# Side-chain changes in a minibinder against an Acetobacteraceae histidine kinase

Target histidine kinase, possibly a single domain of the protein: MSRKVISVPGDTPVMAVARLLADRGISAVPVTDSWGLLLGVVSEADLIRRLSTSDEPEPGFWRALFYDREKAAARYAAGHGATAGDIMTRNVITVTEEVPIEHAAHMLETHNIRRLPVVQDGMLVGILSRADLLRALLAPATETSDQAIRSAVAAEMARLPWADAPYVFFEVAEGVVTLYGFCHSQAVRRGLEAIAAGVPGVRKVEDRITDASPGRWA

Starting minibinder, 63 residues: SLEGFPREELEELYEQFIEYSDRLARKIERARDARSPRADLAWYERRQERFGELYRDGFRPLL

The predicted pose of the binder on its target:
Amino acid sequence: MSRKVISVPGDTPVMAVARLLADRGISAVPVTDSWGLLLGVVSEADLIRRLSTSDEPEPGFWRALFYDREKAAARYAAGHGATAGDIMTRNVITVTEEVPIEHAAHMLETHNIRRLPVVQDGMLVGILSRADLLRALLAPATETSDQAIRSAVAAEMARLPWADAPYVFFEVAEGVVTLYGFCHSQAVRRGLEAIAAGVPGVRKVEDRITDASPGRWA
Amino acid sequence: SLEGFPREELEELYEQFIEYSDRLARKIERARDARSPRADLAWYERRQERFGELYRDGFRPLL
Repeated sequence: MSRKVISVPGDTPVMAVARLLADRGISAVPVTDSWGLLLGVVSEADLIRRLSTSDEPEPGFWRALFYDREKAAARYAAGHGATAGDIMTRNVITVTEEVPIEHAAHMLETHNIRRLPVVQDGMLVGILSRADLLRALLAPATETSDQAIRSAVAAEMARLPWADAPYVFFEVAEGVVTLYGFCHSQAVRRGLEAIAAGVPGVRKVEDRITDASPGRWA
Repeated sequence: SLEGFPREELEELYEQFIEYSDRLARKIERARDARSPRADLAWYERRQERFGELYRDGFRPLL
């Protein structure tokens, strides 16, 4: 699921929406209000449907849009276009973050949609595409394993009072935990390494912490 | 506390601080893009807040 979601207000001109889809290489964009509430979705199909039912005076409308985007945008900015709110699909099928990948895949297929907005309490928090599902299905084991290691290390650091090192963070890649940041207690530093090494699945711990103790502590 | 460091060592620590801050910011950005669990993102964001305090209260007054 992509959490950096491109969305548009409902009063966005249709031509601006079309340009956004073309420029970003995406097939749909959520429409939200000023609070982030999901109002609907505009897709390529919605744009094509408008073309098929529109009283457009020029038969080359869509060709001009994709061929000479600057002219097309200027023409429709002159106030002849409908808005995202006018053409959007209002009865949007959505999911929450807890929905299993298999269920999300079923919903995309069953409802013949390309993108699935992810909402929490009606607020748009992300969007799920078929590409996102494929990435999750094709590489879940490696990413899941490293993510499980990260969660376990963080949980153990939170559980142990002496291990709350506010200027230390870490990354996990392919079973290797790398520690970064500042620490001026050698005992805490060694304890953090031991915490990471003790988590199942960890292959190696790399310590890149910078010692911030003045020499007078030595 | 950073007040006990000679100027040259403080500047070296500050260069390292910039590197860590940049890495942490990139990790947060990637976590947002990669659908990381909310708790994981919050953990990194809390660390970023702590680094902000270290700059404001530690490095900035001495540099």

The site centers on target strands bearing Phe169, Phe170, Glu171 and Tyr180. Beside them lie loops carrying Tyr167 and Phe182, a helix carrying Arg150, and the target's C-terminal tail. The binder covers this surface with two helices and its N-terminal loop.

All structures and binding effects are computed by a model, not measured. Each candidate carries changes to the best binder so far, the incumbent, and is compared with it.

## The two binder helices

With p.Asp40Trp in helix 2, predicted affinity falls. Asp40 forms a salt bridge with target Arg150. Tryptophan still lies against that arginine and reaches target Phe170, but the charge pairing disappears and binder Tyr44 loses contact with Arg150. The added nonpolar surface apparently does not repay these losses.

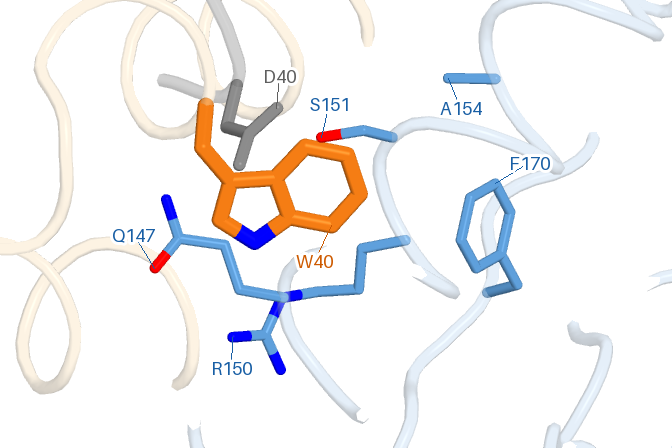
The p.Asp40Trp change, with the old side chain in gray, the new one in orange, and target residues including Arg150 and Phe170 in blue. Dashes in these pictures mark polar contacts in a single prediction; only those that persist from model to model count as bonds in the text.

Farther along helix 2, p.Leu54Phe is computed to be unfavorable. Both side chains rest against target Tyr167 and Phe182, so the contacts do not explain the difference. A rigid ring may fit there less comfortably than leucine.

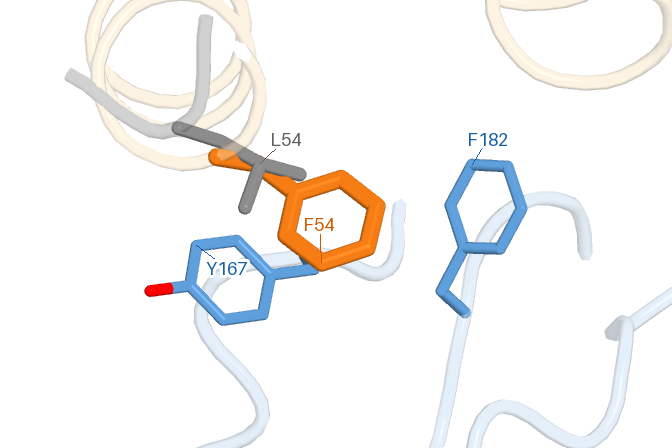
The p.Leu54Phe change beside target Tyr167 and Phe182.

A candidate combining p.Glu29Trp and p.Ala34Ile in helix 1 is far less likely to bind, by the model. Neither original residue contacts the target steadily, nor does Trp29, while Ile34 only grazes target Arg135. The binder shifts position, perhaps an indirect effect of the added bulk.

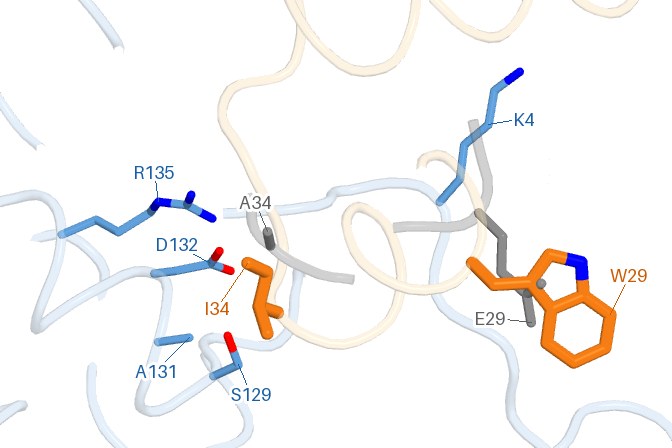
The p.Glu29Trp and p.Ala34Ile changes, with target residues including Asp132 and Arg135.

Pairing p.Leu13Ser with p.Gln16Tyr, also in helix 1, is predicted to be very harmful. In the incumbent, Leu13 skims target Phe182, Thr210 and Asp211, and Gln16 leans on Phe182. The model cannot place the candidate reliably, so its contacts offer no explanation and neither change can be singled out.

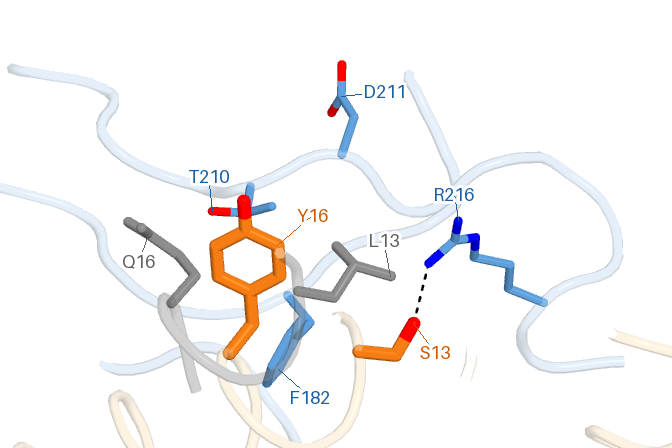
The p.Leu13Ser and p.Gln16Tyr changes, with target Phe182, Thr210, Asp211 and Arg216.

Predicted affinity decreases with p.Trp43Met in helix 2. The tryptophan spans the target's helix and strand, meeting Ala154, Met157, Phe169 and Phe170. Methionine retains only Ala154 and Phe170, and the binder settles differently. A slender chain probably cannot fill the space that the broad indole ring covers.

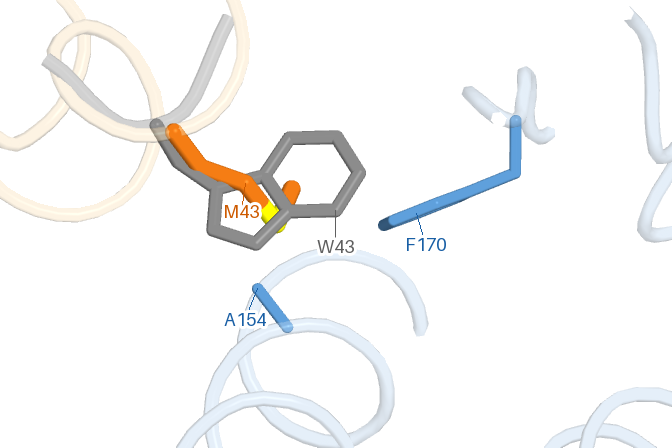
The p.Trp43Met change beside target Ala154 and Phe170, with the old binder overlaid on the new pose.

Together, p.Gln16Arg in helix 1 and p.Ser36Glu in the loop between the helices are computed to be favorable. Arg16 preserves the contact with target Phe182. Ser36 has no stable partner, whereas Glu36 just reaches target Arg150, where opposite charges may attract. Although their contributions cannot be separated, both changes pass into the new incumbent.

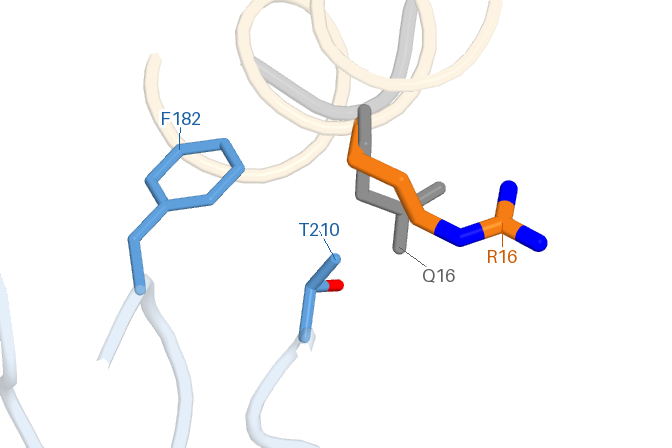
The p.Gln16Arg change, with target Phe182 and Thr210.

## The target's strands and C-terminal tail

Predicted affinity falls when p.Tyr20Asp in helix 1 accompanies p.Glu36Ala. Tyr20 nestles among target Phe169, Tyr180, Gly181, Phe182 and Thr210, hydrogen bonding to Thr210 and the Arg208 backbone. Asp20 manages only contact with Phe169 and a hydrogen bond to the Gly181 backbone. Binder Arg23 also loses its salt bridge to target Glu171, and Ala36 falls short of target Arg150. Either change could contribute.

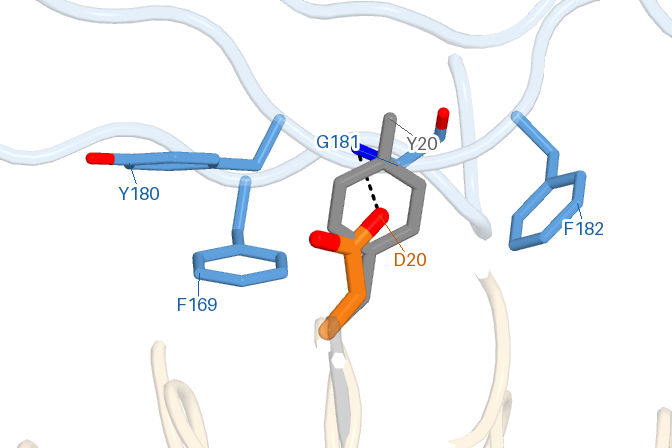
The p.Tyr20Asp change among target Phe169, Tyr180, Gly181 and Phe182, with the old binder overlaid on the new pose.

The combination of p.Pro6Glu in the N-terminal loop and p.Glu9Asp in helix 1 is predicted to be harmless, with no clear benefit. Position 6 has no lasting target contact either way, and Asp9, like Glu9, lies against target Trp217. Binder Leu13 now meets that tryptophan too. The incumbent stays.

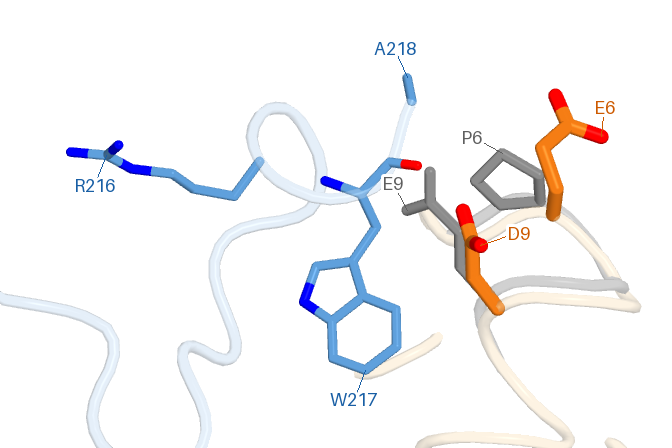
The p.Pro6Glu and p.Glu9Asp changes, with target Arg216, Trp217 and Ala218.

With p.Tyr20Trp and p.Arg47Gln, predicted affinity decreases sharply. Trp20 still meets target Tyr180, Gly181 and Phe182 but lacks tyrosine's hydroxyl and makes none of its hydrogen bonds. In helix 2, Arg47 contacts target Pro166 and hydrogen bonds to the Val168 backbone, whereas Gln47 merely brushes target Phe169. The binder moves, plausibly because both helices lose polar anchors.

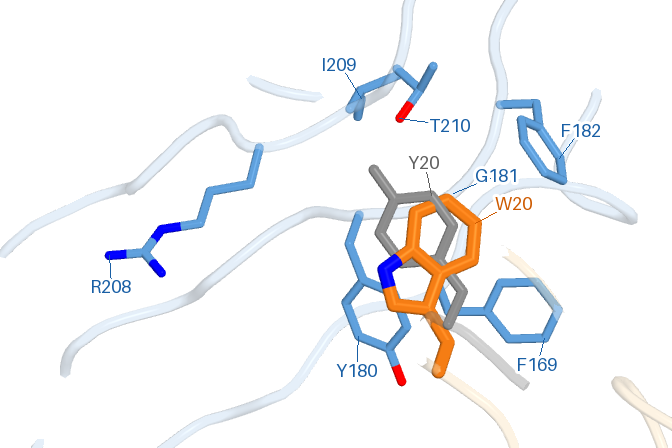
The p.Tyr20Trp change among target residues including Phe169, Tyr180, Phe182 and Thr210.

The candidate bearing p.Arg16Gln and p.Tyr20Asp is less likely to bind, by the model. The restored Gln16 keeps contact with target Phe182, but Asp20 gives up most of tyrosine's packing. The salt bridge from binder Arg23 to target Glu171 again disappears, and binder Leu54 parts from target Phe182.

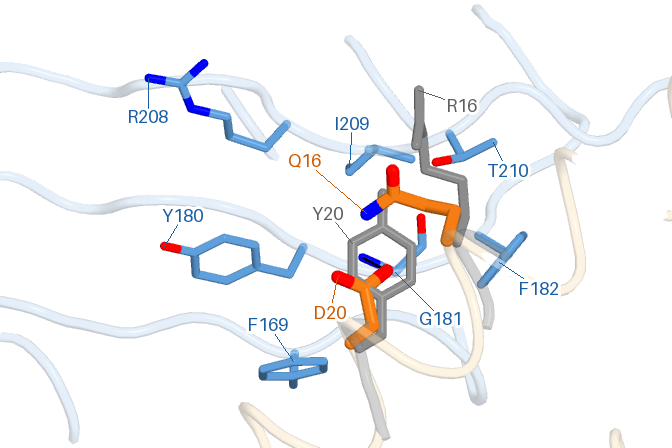
The p.Arg16Gln and p.Tyr20Asp changes, with target residues including Phe169, Gly181 and Phe182.

Combining p.Pro6Trp and p.Glu9Val is computed to be unfavorable. Trp6, like proline, finds no steady partner, and Val9 loses the contact with target Trp217, although binder Leu13 gains one. Binder Phe5 also leaves target Ala212, Ser213 and Pro214, suggesting a disturbed fit against the tail.

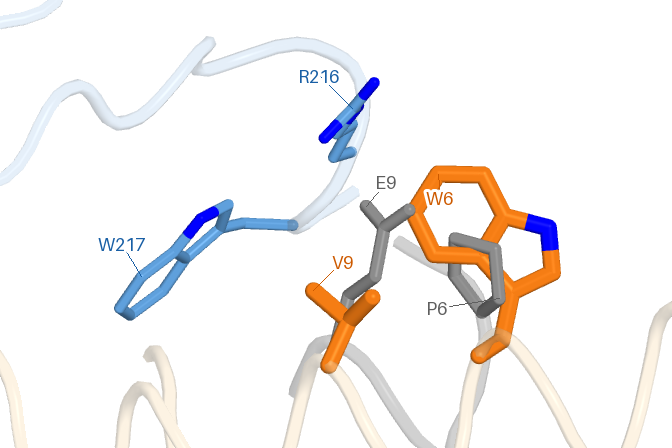
The p.Pro6Trp and p.Glu9Val changes, with target Arg216 and Trp217.

The change p.Leu54Ile is predicted to be harmful. Isoleucine keeps target Tyr167 but exchanges Phe182 for Pro214 and Trp217, while binder Phe5 loses its tail contacts. The two side chains are equal in size, so branching next to the backbone may suit this helical position less well.

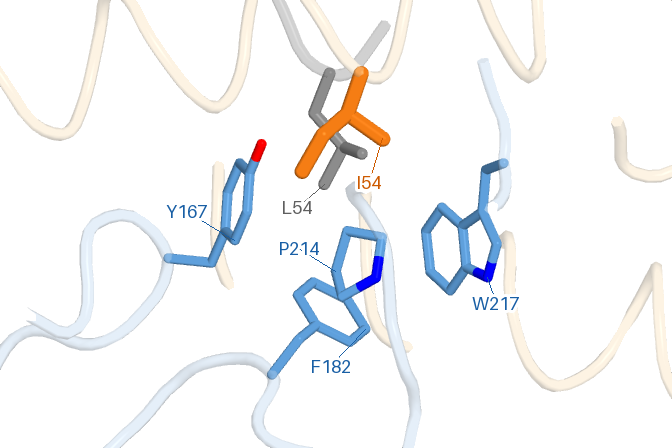
The p.Leu54Ile change among target Tyr167, Phe182, Pro214 and Trp217.

On its own, p.Tyr20Asp is computed to be unfavorable. Tyrosine's network again shrinks to target Phe169 and the Gly181 backbone. Binder Arg16 loses target Phe182, and binder Arg23 loses its polar bonds to target Glu171 and Tyr180. This isolates a cost at position 20, where tyrosine seems both to fill an aromatic patch and to steady its neighbors.

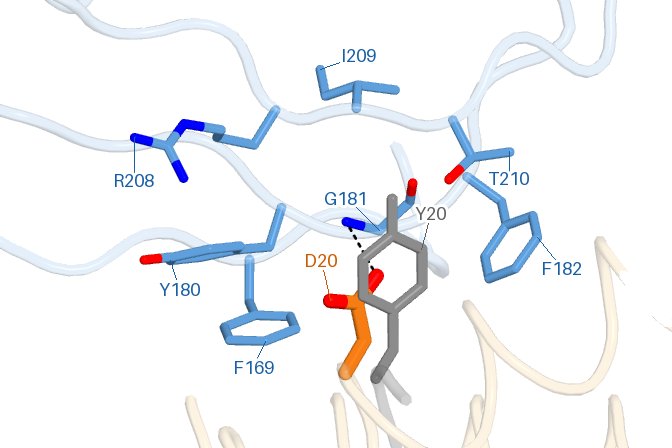
The p.Tyr20Asp change, with target residues including Phe169, Tyr180, Gly181 and Phe182.

Predicted affinity falls steeply with p.Glu9Leu and p.Arg23Lys in helix 1. In the incumbent, Glu9 meets target Trp217, while Arg23 lies on target Phe169, pairs with Glu171 and hydrogen bonds to Tyr180. The candidate yields no dependable bound arrangement. Lysine keeps the charge but lacks arginine's flat, hydrogen-bonding head, which may matter, though Leu9 could also be responsible.

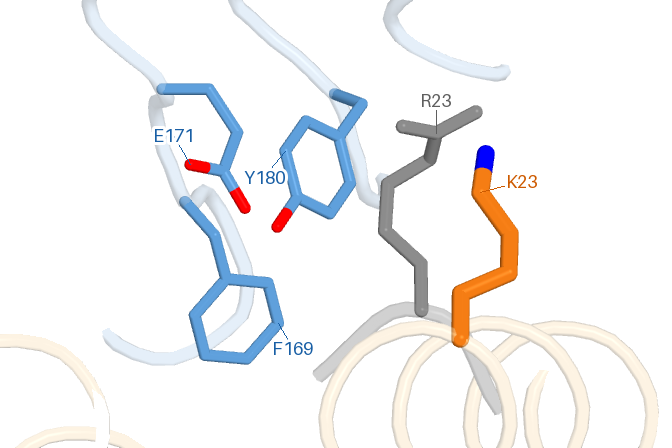
The p.Arg23Lys change beside target Phe169, Glu171 and Tyr180.

## The surface around target Tyr167 and Phe169

A candidate with p.Phe5Ile and p.Leu54Trp is less likely to bind, by the model. In the N-terminal loop, Ile5 loses phenylalanine's contacts with target Ala212, Ser213 and Pro214. Trp54 adds bulk but no partners beyond target Tyr167 and Phe182, and binder Tyr20 no longer presses against target Thr210. The cost could arise from either change.

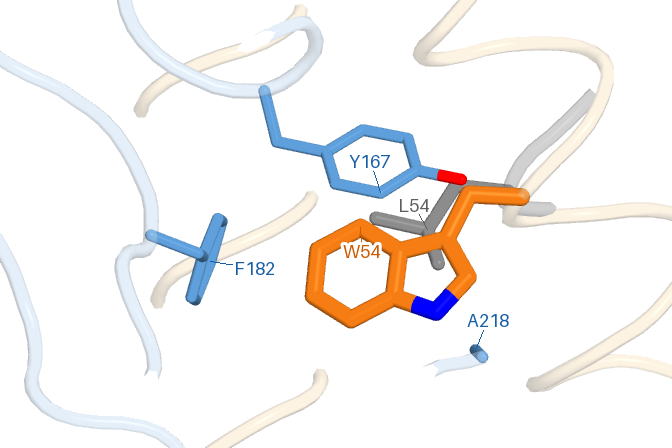
The p.Leu54Trp change, with target Tyr167, Phe182 and Ala218.

The pair p.Arg16Val and p.Arg50Trp is computed to be strongly unfavorable. Arg16 lies against target Phe182, and Arg50, in helix 2, against target Pro166 and Tyr167. With both replaced, the binder's placement becomes uncertain. Long, flexible side chains may follow these loops better than branched or bulky ones, but the effects are not separated.

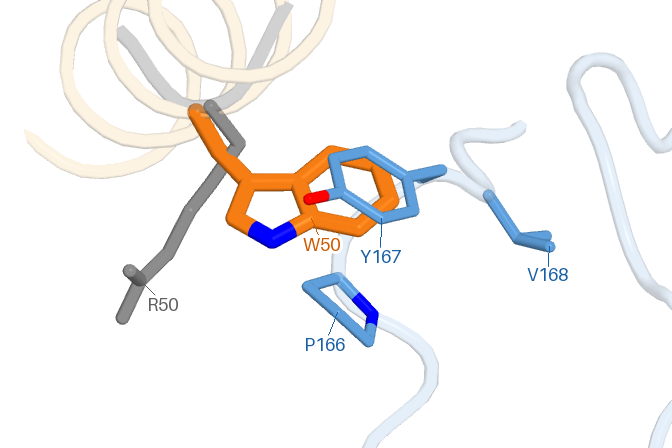
The p.Arg50Trp change beside target Pro166, Tyr167 and Val168, with the candidate overlaid on the earlier design's pose.

With p.Lys27Ile in helix 1, predicted affinity rises. Lys27 holds a positive charge near target Arg150, whereas isoleucine settles against target Phe169 and Glu171. Relief of repulsion and added nonpolar packing probably both help. Elsewhere, binder Leu13 and Asp40 gain contact with target Trp217 and Ser151, respectively, while binder Tyr44 loses target Arg150. This candidate becomes the incumbent.

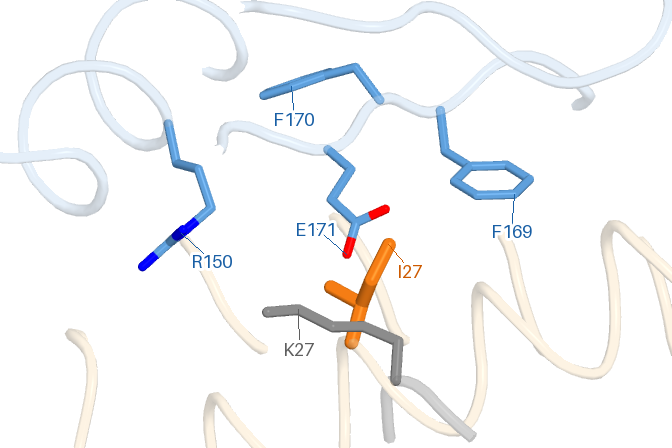
The p.Lys27Ile change among target Arg150, Phe169, Phe170 and Glu171.

## The interface as a whole

The best design carries p.Gln16Arg, p.Lys27Ile and p.Ser36Glu. By the model, it is far more likely to bind than the starting design, and its interface is predicted with confidence.

Its sequence is: SLEGFPREELEELYERFIEYSDRLARIIERARDAREPRADLAWYERRQERFGELYRDGFRPLL

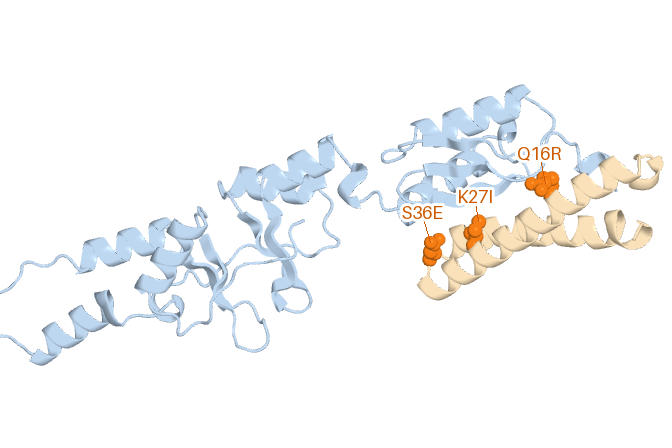
The final complex, with the target in pale blue, the binder in pale orange, and side chains that differ from the start as orange spheres.

The predictions favor a binder that covers the target's aromatic surface and hydrogen bonds to its exposed backbone. Single changes support tyrosine at binder position 20 for packing and hydrogen bonding, tryptophan at 43 for breadth, and nonpolar isoleucine over lysine at 27. At 54, leucine is preferred to phenylalanine or isoleucine. Binder Phe17, Leu24 and Phe51 complete the modelled cover over target Tyr167, Phe169 and Phe182, though they are untested.

Around this core, the predictions favor complementary charges. In the final model, binder Arg23 and Arg30 pair with target Glu171, binder Arg47 with target Asp164, and binder Glu36 with target Arg150, while binder Asp40 hydrogen bonds to target Ser151. Long polar side chains at binder positions 16, 23, 47 and 50 appear worth keeping, although that evidence comes from paired changes. Tail contacts are a less certain guide, since the final model lacks those of binder Phe5.

The computed results argue against a positive charge near target Arg150, against shrinking the binder's aromatic residues at 20 and 43, and against adding hydrophobic bulk where it breaks a salt bridge or finds no partner.